# Tuning a minibinder against an Achromobacter FMN reductase

The target is NADPH-dependent FMN reductase family protein 3 from Achromobacter: MHALIVVAHPDQASLTHAIADHVAQGVAASGPQHSFEFADLASEAFDPRFTQADVALHLTKEDPPADVAAEHARIDRADALVLVYPVHWWSFPALLKGWIDRVFTNGWAYDAHPDVGVVKKLQRLQVHLIASGGADMRTYARHGYFGAMKTQIDHGIFGYCGARVATSDLLVSSDAGYPSSHLDAAQAIGKRIFAAQQ

The starting design is a 90-residue minibinder: SSSDIFNHSFLSYIEEFIEIILEEVKLSSADKKQLKKILKFIRKLKKEEELSEEEKKEIKKALKDLVKILIKNGQGDYDSVDYIKYVAKA

Co-folded model of the target and the binder:
């Protein structure tokens, strides 16, 4: 089985990239039949800006821009989608949010019909979310940011499209054993992504 | 299927929330003792690599008890309560 590992950080030496590399090591260790591919949005210069071409795709459901079509092909080859990112403003960083905005389109991720409502199209896809938070867990607990992120991202994006969120981890710098514990957690996630279910 | 709702980060979130309540809210001795018992249970489970289905059921019961204590003590307006109620029923 194949994992697409999306990395959203401008610095190649970041903890975000180290986490993504450890996920990949876990996937490789899970069996010789399993593979991975990186989508490093920053180094690939993915354009997060929603423009008139993206509006046209939303309205017509056809002829995606070439960059969006390439991302669709990447995800269509994958059995698992892994997102690795720093928390910005209790959410996705702008680069990753723009990737979602432009890639998770009407006609591909879901299909909206005036008469029948929304048809979910991503039921085959398992999703793994690995967020790195600079604030401590107490901040998330005090202000309800933890639940807000689950509602907006896990349910509001992936659940809406029918994708199963199999992992949703918030790794905070106040965790015991930081930063190596985050790398160990990432490798453990990678090892279990394609583990047999029942 | 295996839901990741009760992972380490969720348990850490619940731990921190209970600690905030114990520090900031005036509670009866009985309610304080019950919250400390829930906190001890959550801390025990955080040490485990994988949770059994029975342990997940016990967490849901503990979350229901936490919500009852919060409502009894006029603390239903914490922003975190809505998500805790949601998870307790899922």
């Amino acid at each position: 089985m194949h994992a697409l590992i999306v990395v959203a950080h401008p610095d190649q030496a970041s903890l975000t990239h180290a986490i993504a590399d450890h996920v990949a090591q876990g996937v490789a260790a899970s069996g010789p039949q399993h593979s991975f591919e990186f989508a490093d949005l920053a180094s690939e210069a993915f354009d997060p800006r929603f423009t008139q071409a993206d509006v046209a795709l939303h309205l017509t459901k056809e002829d995606p821009p070439a960059d969006v079509a390439a991302e669709h092909a990447r995800i269509d080859r994958a059995d698992a989608l892994v997102l690795v990112y720093p928390v910005h403003w209790w959410s996705f960083p702008a680069l990753l949010k723009g990737w979602i905005d432009r890639v998770f389109t009407n006609g591909w991720a879901y299909d909206a019909h005036p008469d029948v409502g929304v048809v979910k199209k991503l039921q085959r896809l398992q999703v793994h979310l690995i967020a790195s938070g600079g604030a401590d867990m107490r901040t998330y607990a005090r202000h309800g940011y933890f639940g807000a992120m689950k509602t907006q991202i896990d349910h509001g994006i992936f659940g809406y499209c029918g994708a199963r969120v199999a992992t949703s981890d918030l790794l905070v710098s106040s965790d015991a054993g930081y930063p190596s514990s985050h790398l160990d957690a990432a490798q453990a996630i990678g090892k279990r992504i394609f583990a047999a279910q029942q | 299927s295996s839901s990741d709702i009760f992972n380490h980060s969720f348990l850490s979130y619940i731990e921190e929330f209970i600690e905030i309540i114990l520090e900031e809210v005036k509670l009866s001795s009985a309610d304080k003792k019950q919250l400390k018992k829930i906190l001890k249970f959550i801390r025990k489970l955080k040490k485990e690599e994988e949770l059994s289905e029975e342990e997940k059921k016990e967490i849901k019961k503990a979350l229901k008890d936490l919500v009852k204590i919060l409502i009894k003590n006029g603390q239903g307006d914490y922003d975190s309560v809505d998500y805790i109620k949601y998870v307790a029923k899922a």

The site combines a helical face of the target, including M137, R138, A141, R142 and F146, with a strand running through S168, D169 and L170. The binder meets it with its opening loop and helices 1 and 4. Residues numbered above 90 always belong to the target.

Each round mutates the parent, meaning the best design so far. Every structure and binding effect here, however plausible, is computed rather than measured.

## Round 1

Should N7H with E16R bind worse than the parent?

Yes, far worse by prediction, and no reliable pose emerges. In the parent, loop residue N7 hydrogen-bonds to the target's S168 backbone and D169, while E16 in helix 1 rests against M137 and forms a salt bridge with R138. Arginine at 16 would face a like charge, a plausible problem, though histidine may contribute.

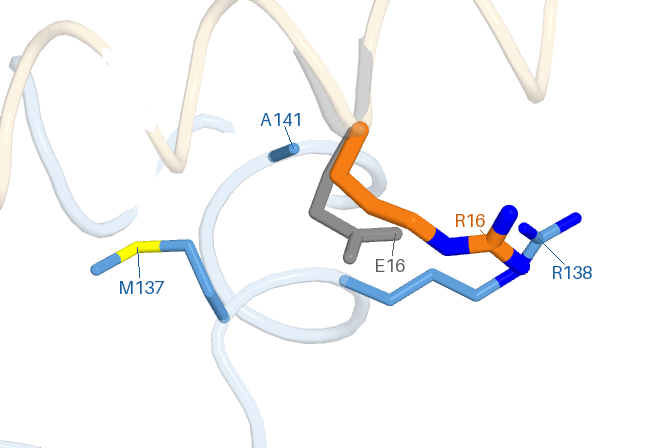
E16R laid onto the parent's pose near target M137, R138 and A141, with the old side chain gray, the new one orange and target residues blue. These views use one predicted model apiece and draw its polar contacts as dashes; the discussion ignores those that don't recur across predictions.

## Round 2

If we swap in D4E, I20L, S80N and D82Q, does the binder hold on any differently?

Yes, it is predicted to hold better and becomes the parent. D4 bonded to the target's S168 backbone but sat near negatively charged D169. E4 lies against A166 instead, possibly easing repulsion. L20 keeps isoleucine's contacts with R138, A141 and R142, N80 keeps serine's bond to the A141 backbone, and position 82 stays off the interface. No single mutation can claim the gain.

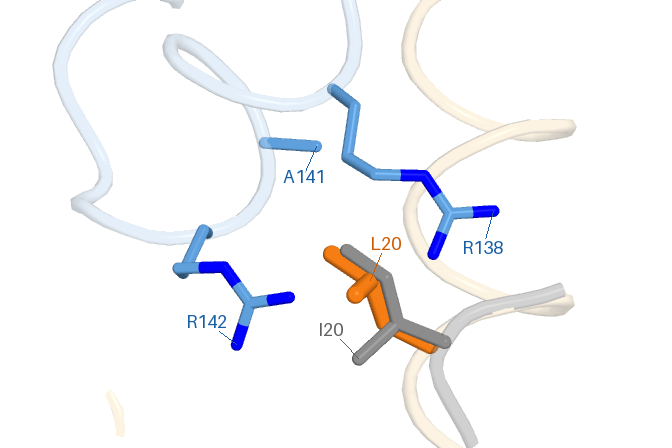
I20L beside target R138, A141 and R142.

## Round 3

After S9M, E16W, N80Q and Y83L, does binding go down?

Yes, predicted binding drops sharply, leaving no dependable pose. The parent's S9 bonds to the target's L170 backbone, which methionine's side chain cannot do. Tryptophan removes the charge at 16, glutamine lengthens 80, and leucine replaces the helix 4 ring lying against target F146, G147 and K150. Any of these could matter.

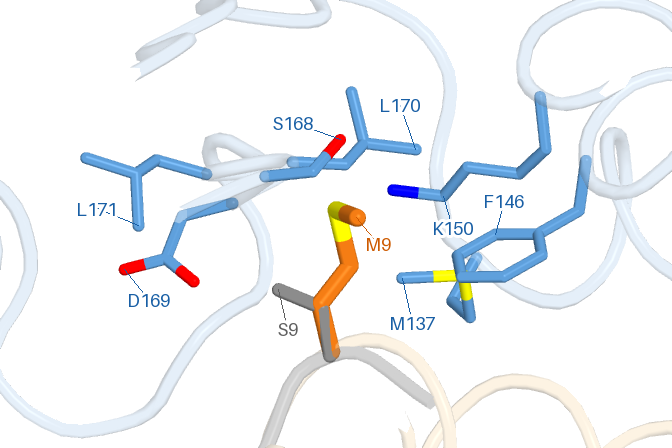
S9M laid onto the parent's pose near target F146, D169 and L170.

## Round 4

Is N7S with L20I likely to bind worse than the parent?

No, the prediction is about the same, and the parent stays. The shorter S7 only grazes target S168 and D169, so asparagine's hydrogen bonds appear dispensable here. I20 covers the same patch as leucine, suggesting that either branched side chain fits.

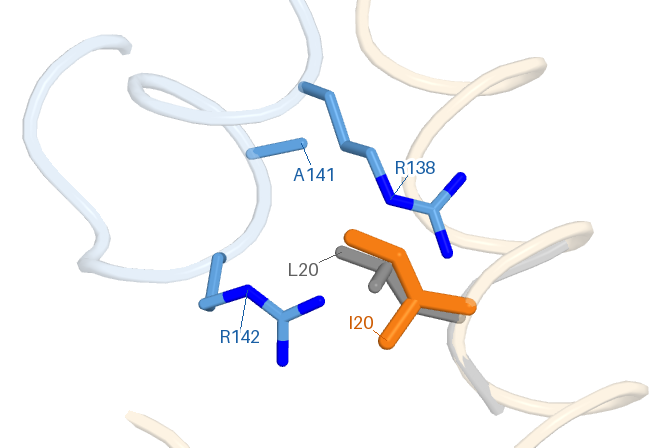
L20I against target R138, A141 and R142.

## Round 5

Do N7D and E55D change the binder's hold?

Yes, it loses hold in the model, so neither is kept. D7 gives up asparagine's hydrogen bonds and puts a negative charge beside the target's D169. Position 55, in helix 3, is away from the interface. Since losing those bonds was tolerated with serine, repulsion is the likelier explanation.

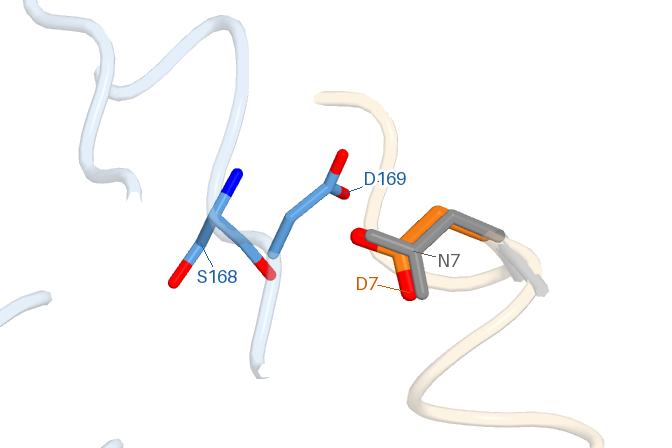
N7D next to target S168 and D169.

## Round 6

With E4T, L20Y, E23Q and Y78Q, does binding fall?

No, computed binding stays roughly level, and the parent remains. T4 adds a hydrogen bond to the target's A166 backbone. Meanwhile Y20 keeps contact only with R142, Q23 loses the salt bridge to R138, and the binder's E24 loses its bridge to R142. Position 78 makes no lasting contact. Gains and losses may cancel.

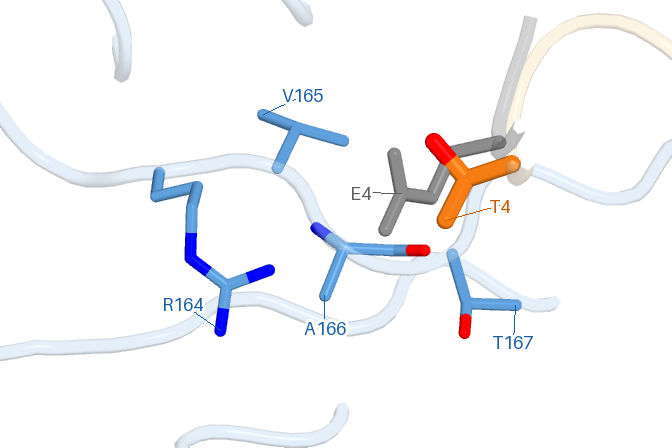
E4T beside target R164, V165, A166 and T167.

## Round 7

Should we expect S9E, F10I, E16P and N80I to bind worse?

Yes, the prediction is far worse, with no trustworthy placement. E9 would bring an acid near the target's D169, I10 removes a ring that met F146, and the side chain of I80 cannot bond to the A141 backbone. Proline at 16 may also distort helix 1.

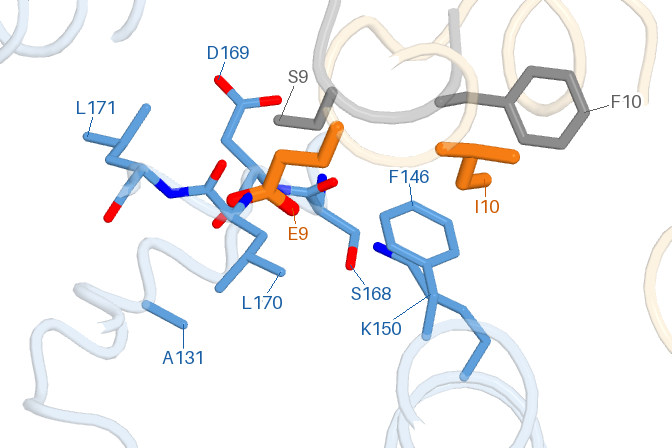
S9E and F10I laid onto the parent's pose near target F146, D169 and L170.

## Round 8

If we try F10Y, L20P, E24R and Y86G, is the hold any different?

Yes, the predicted hold is much weaker and the pose is uncertain. P20 puts a helix breaker where leucine met target R138, A141 and R142, and R24 turns a salt bridge with R142 into a likely repulsion. Y10 adds a hydroxyl near F146, while G86 removes a faint contact with H155. Proline and charge reversal are the natural suspects, though neither is isolated.

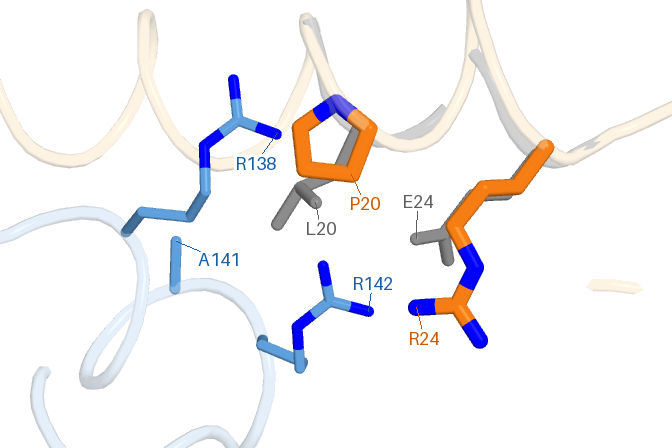
L20P and E24R laid onto the parent's pose by target R138, A141 and R142.

## Round 9

After F17Y, I21V and Y86Q, does binding go down?

No, predicted binding goes up, and this is the new parent. Y17 brushes the target's A141 much as phenylalanine did, position 21 stays clear of the target, and Q86 gives up a marginal contact with H155. The contacts do not explain the gain.

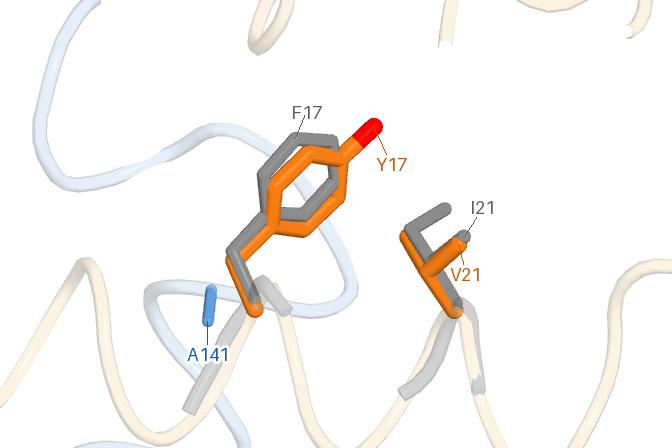
F17Y and I21V near target A141.

## Round 10

Should S9F with S12I bind worse than the parent?

Yes, it is predicted to be far worse and finds no convincing pose. Both serines sit in helix 1, with S9 bonded to the target's L170 backbone and S12 against M137. Larger hydrophobic side chains may crowd this close approach, and phenylalanine lacks serine's hydroxyl.

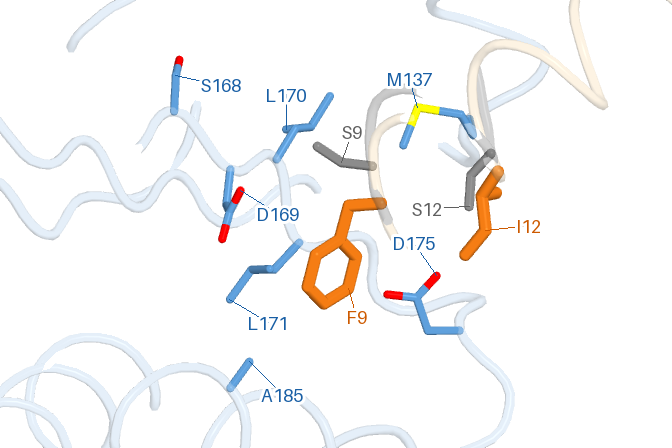
S9F and S12I near target M137, D169, L170 and L171.

## Round 11

Does swapping in E4R, E16K, E19D and Y83Q alter the hold?

Yes, the modelled hold weakens greatly and the binder shifts. K16 leaves target M137 and R138 for a salt bridge with D175 and a bond to the L170 backbone. Q83 trades F146, G147 and K150 for G144, R4 lands near positively charged R164, and D19 loses a faint contact with R138. The binder's N7 also loses its hydrogen bonds. The new contacts apparently fail to repay those lost.

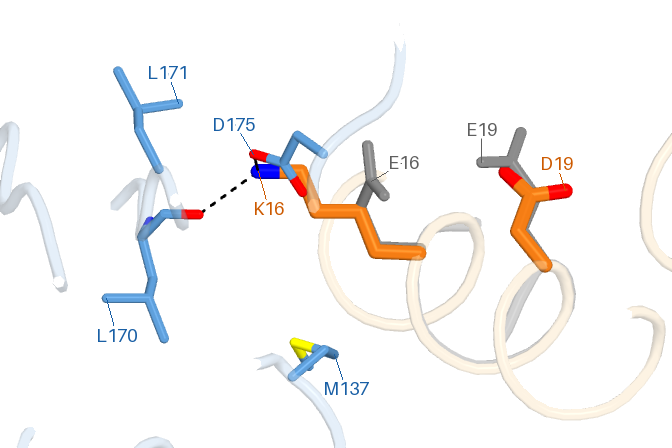
E16K and E19D, with the old binder laid onto the new pose, near target M137, L170 and D175.

## Round 12

With H8Y and Y78D, does binding drop?

No, it rises in the prediction, and both are carried forward. Y8, like histidine, only skims the target's D175, and loop position 78 still makes no lasting contact. Elsewhere, the binder's E19 gains a salt bridge with R138. That may help, but the link to either mutation is unclear.

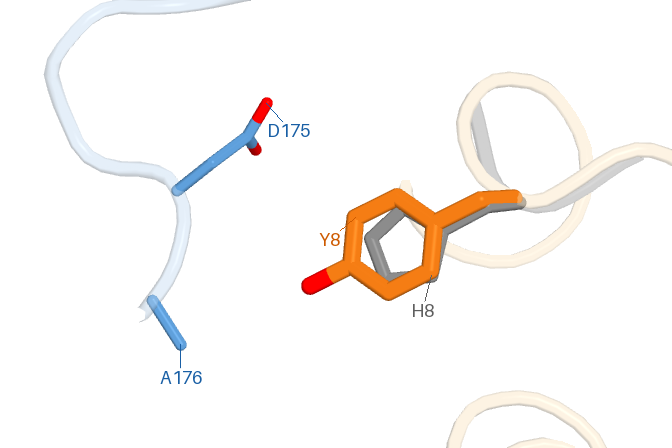
H8Y beside target D175 and A176.

## Round 13

Is a variant with N7L, Y13I and N80S expected to bind worse?

Yes, predicted binding is far worse, without a reliable pose. The parent's Y13 spans target M137, A141 and F146, a hydrophobic patch that isoleucine would probably cover less well. L7 loses asparagine's polar group. Serine at 80 already bonded to A141 in the starting design, making it a weaker suspect.

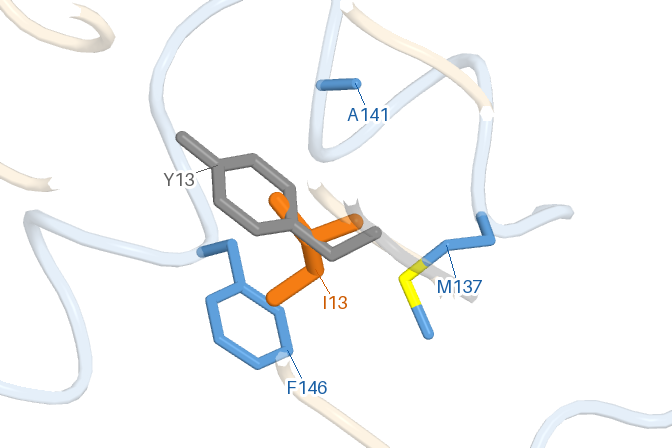
Y13I laid onto the parent's pose against target M137, A141 and F146.

## Round 14

If we introduce S9Y, L20N, N80L and Y83F, does the grip change?

Yes, the computed grip is far weaker, and the binder has no clear placement. Y9 adds bulk beside the target's L170, N20 makes a hydrophobic contact polar, and L80 loses the amide suited to the A141 backbone. F83 keeps its ring but drops the hydroxyl. Their effects cannot be separated.

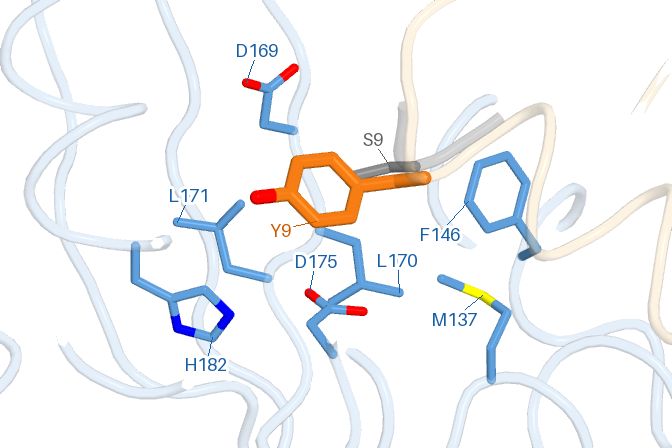
S9Y laid onto the parent's pose near target F146, D169 and L170.

## Round 15

After S9T, F10A and N80F, does binding go down?

Yes, it falls steeply in the model, although T9 preserves the bond to the target's L170 backbone. A10 no longer reaches F146. F80 abandons A141 and settles against F146, G147 and K150, while the binder's Y83 loses F146 and G147, as though displaced. N7 also loses its bond to target S168. Disruption around F146 seems a likely cause.

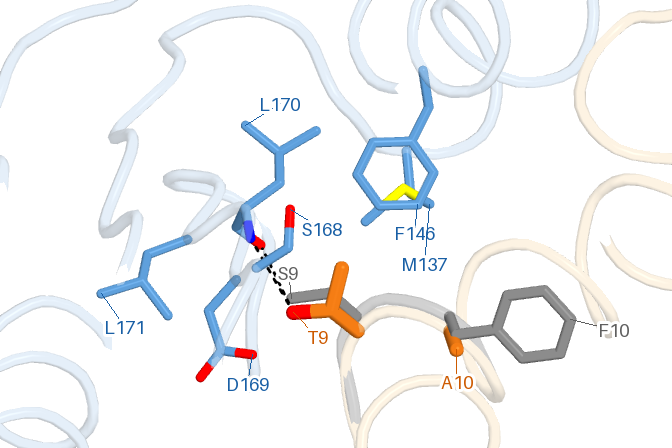
S9T and F10A near target F146, D169 and L170.

## Round 16

Should Y17F, K56I, E58K and D77K bind worse than the parent?

No, they are predicted to bind about the same, and the parent stands. Either ring at 17 only grazes the target's A141, and the other positions lie off the interface. This hints that the hydroxyl of Y17 contributed little in round 9.

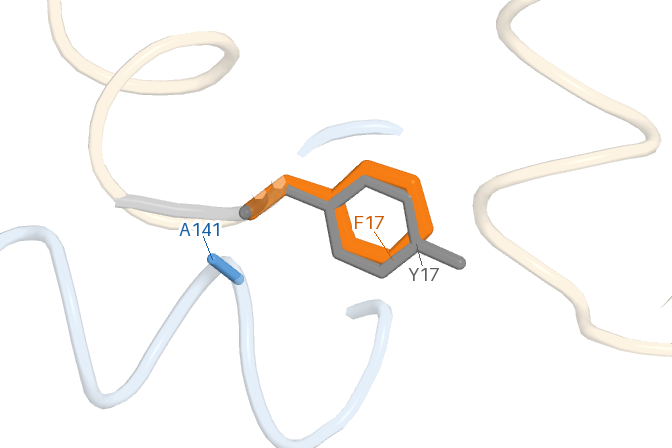
Y17F near target A141.

## Round 17

If we swap in E16Q, Y17W and E24S, does the binder hold on differently?

Not really: the predicted hold is much as before, so the parent is kept. Q16 still lies against target M137 and R138 without the salt bridge, and W17 remains at the fringe of A141. S24 loses the bridge to R142, and the binder's E19 loses its own to R138. These bridges appear less essential than their number suggests.

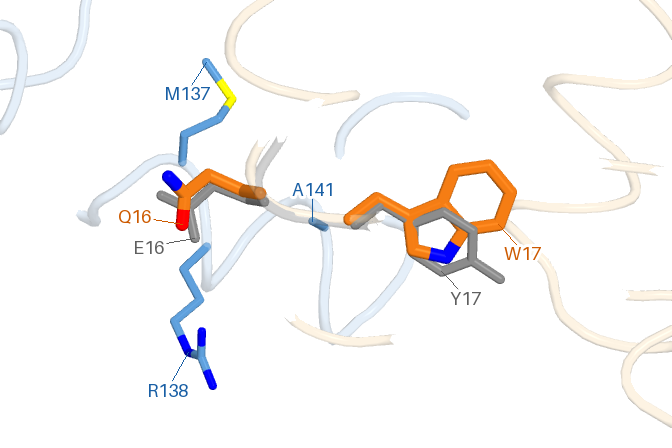
E16Q and Y17W beside target M137, R138 and A141.

## What the target wants

The best design comes from round 12 and carries D4E, H8Y, F17Y, I20L, I21V, Y78D, S80N, D82Q and Y86Q: SSSEIFNYSFLSYIEEYIELVLEEVKLSSADKKQLKKILKFIRKLKKEEELSEEEKKEIKKALKDLVKILIKNGQGDDDNVQYIKQVAKA

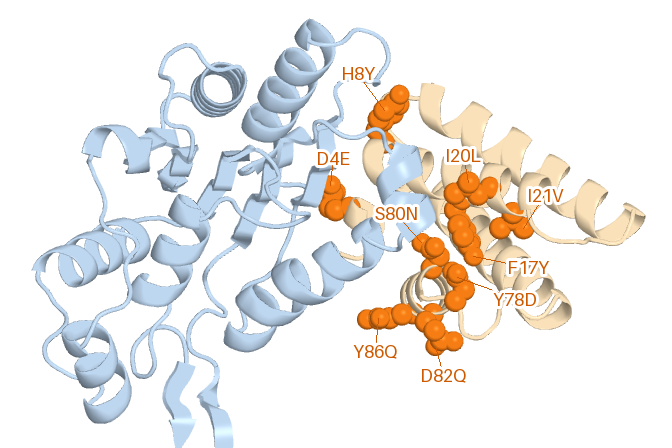
The whole final complex, with the target pale blue, the binder pale orange and side chains that differ from the start as orange spheres.

This design has a confidently modelled interface and is predicted to bind far better than the start. Because mutations always came in groups, the lessons for individual positions are inferences.

The predictions favor aromatic residues at binder positions 10, 13 and 83, gathered around the target's F146, with Y13 also covering M137 and A141. They favor small serines at 9 and 12, leucine or isoleucine at 20, and asparagine or serine at 80 to bond with the A141 backbone. Position 7 suits asparagine or serine, while 17 accepts several aromatic rings.

Glutamates at 16, 19, 23 and 24 complement the target's R138 and R142, though neutral replacements at 16, 23 and 24 are tolerated. The predictions argue against positive charges facing those arginines, an acid beside target D169, bulk at binder positions 9 and 80, and proline within helix 1.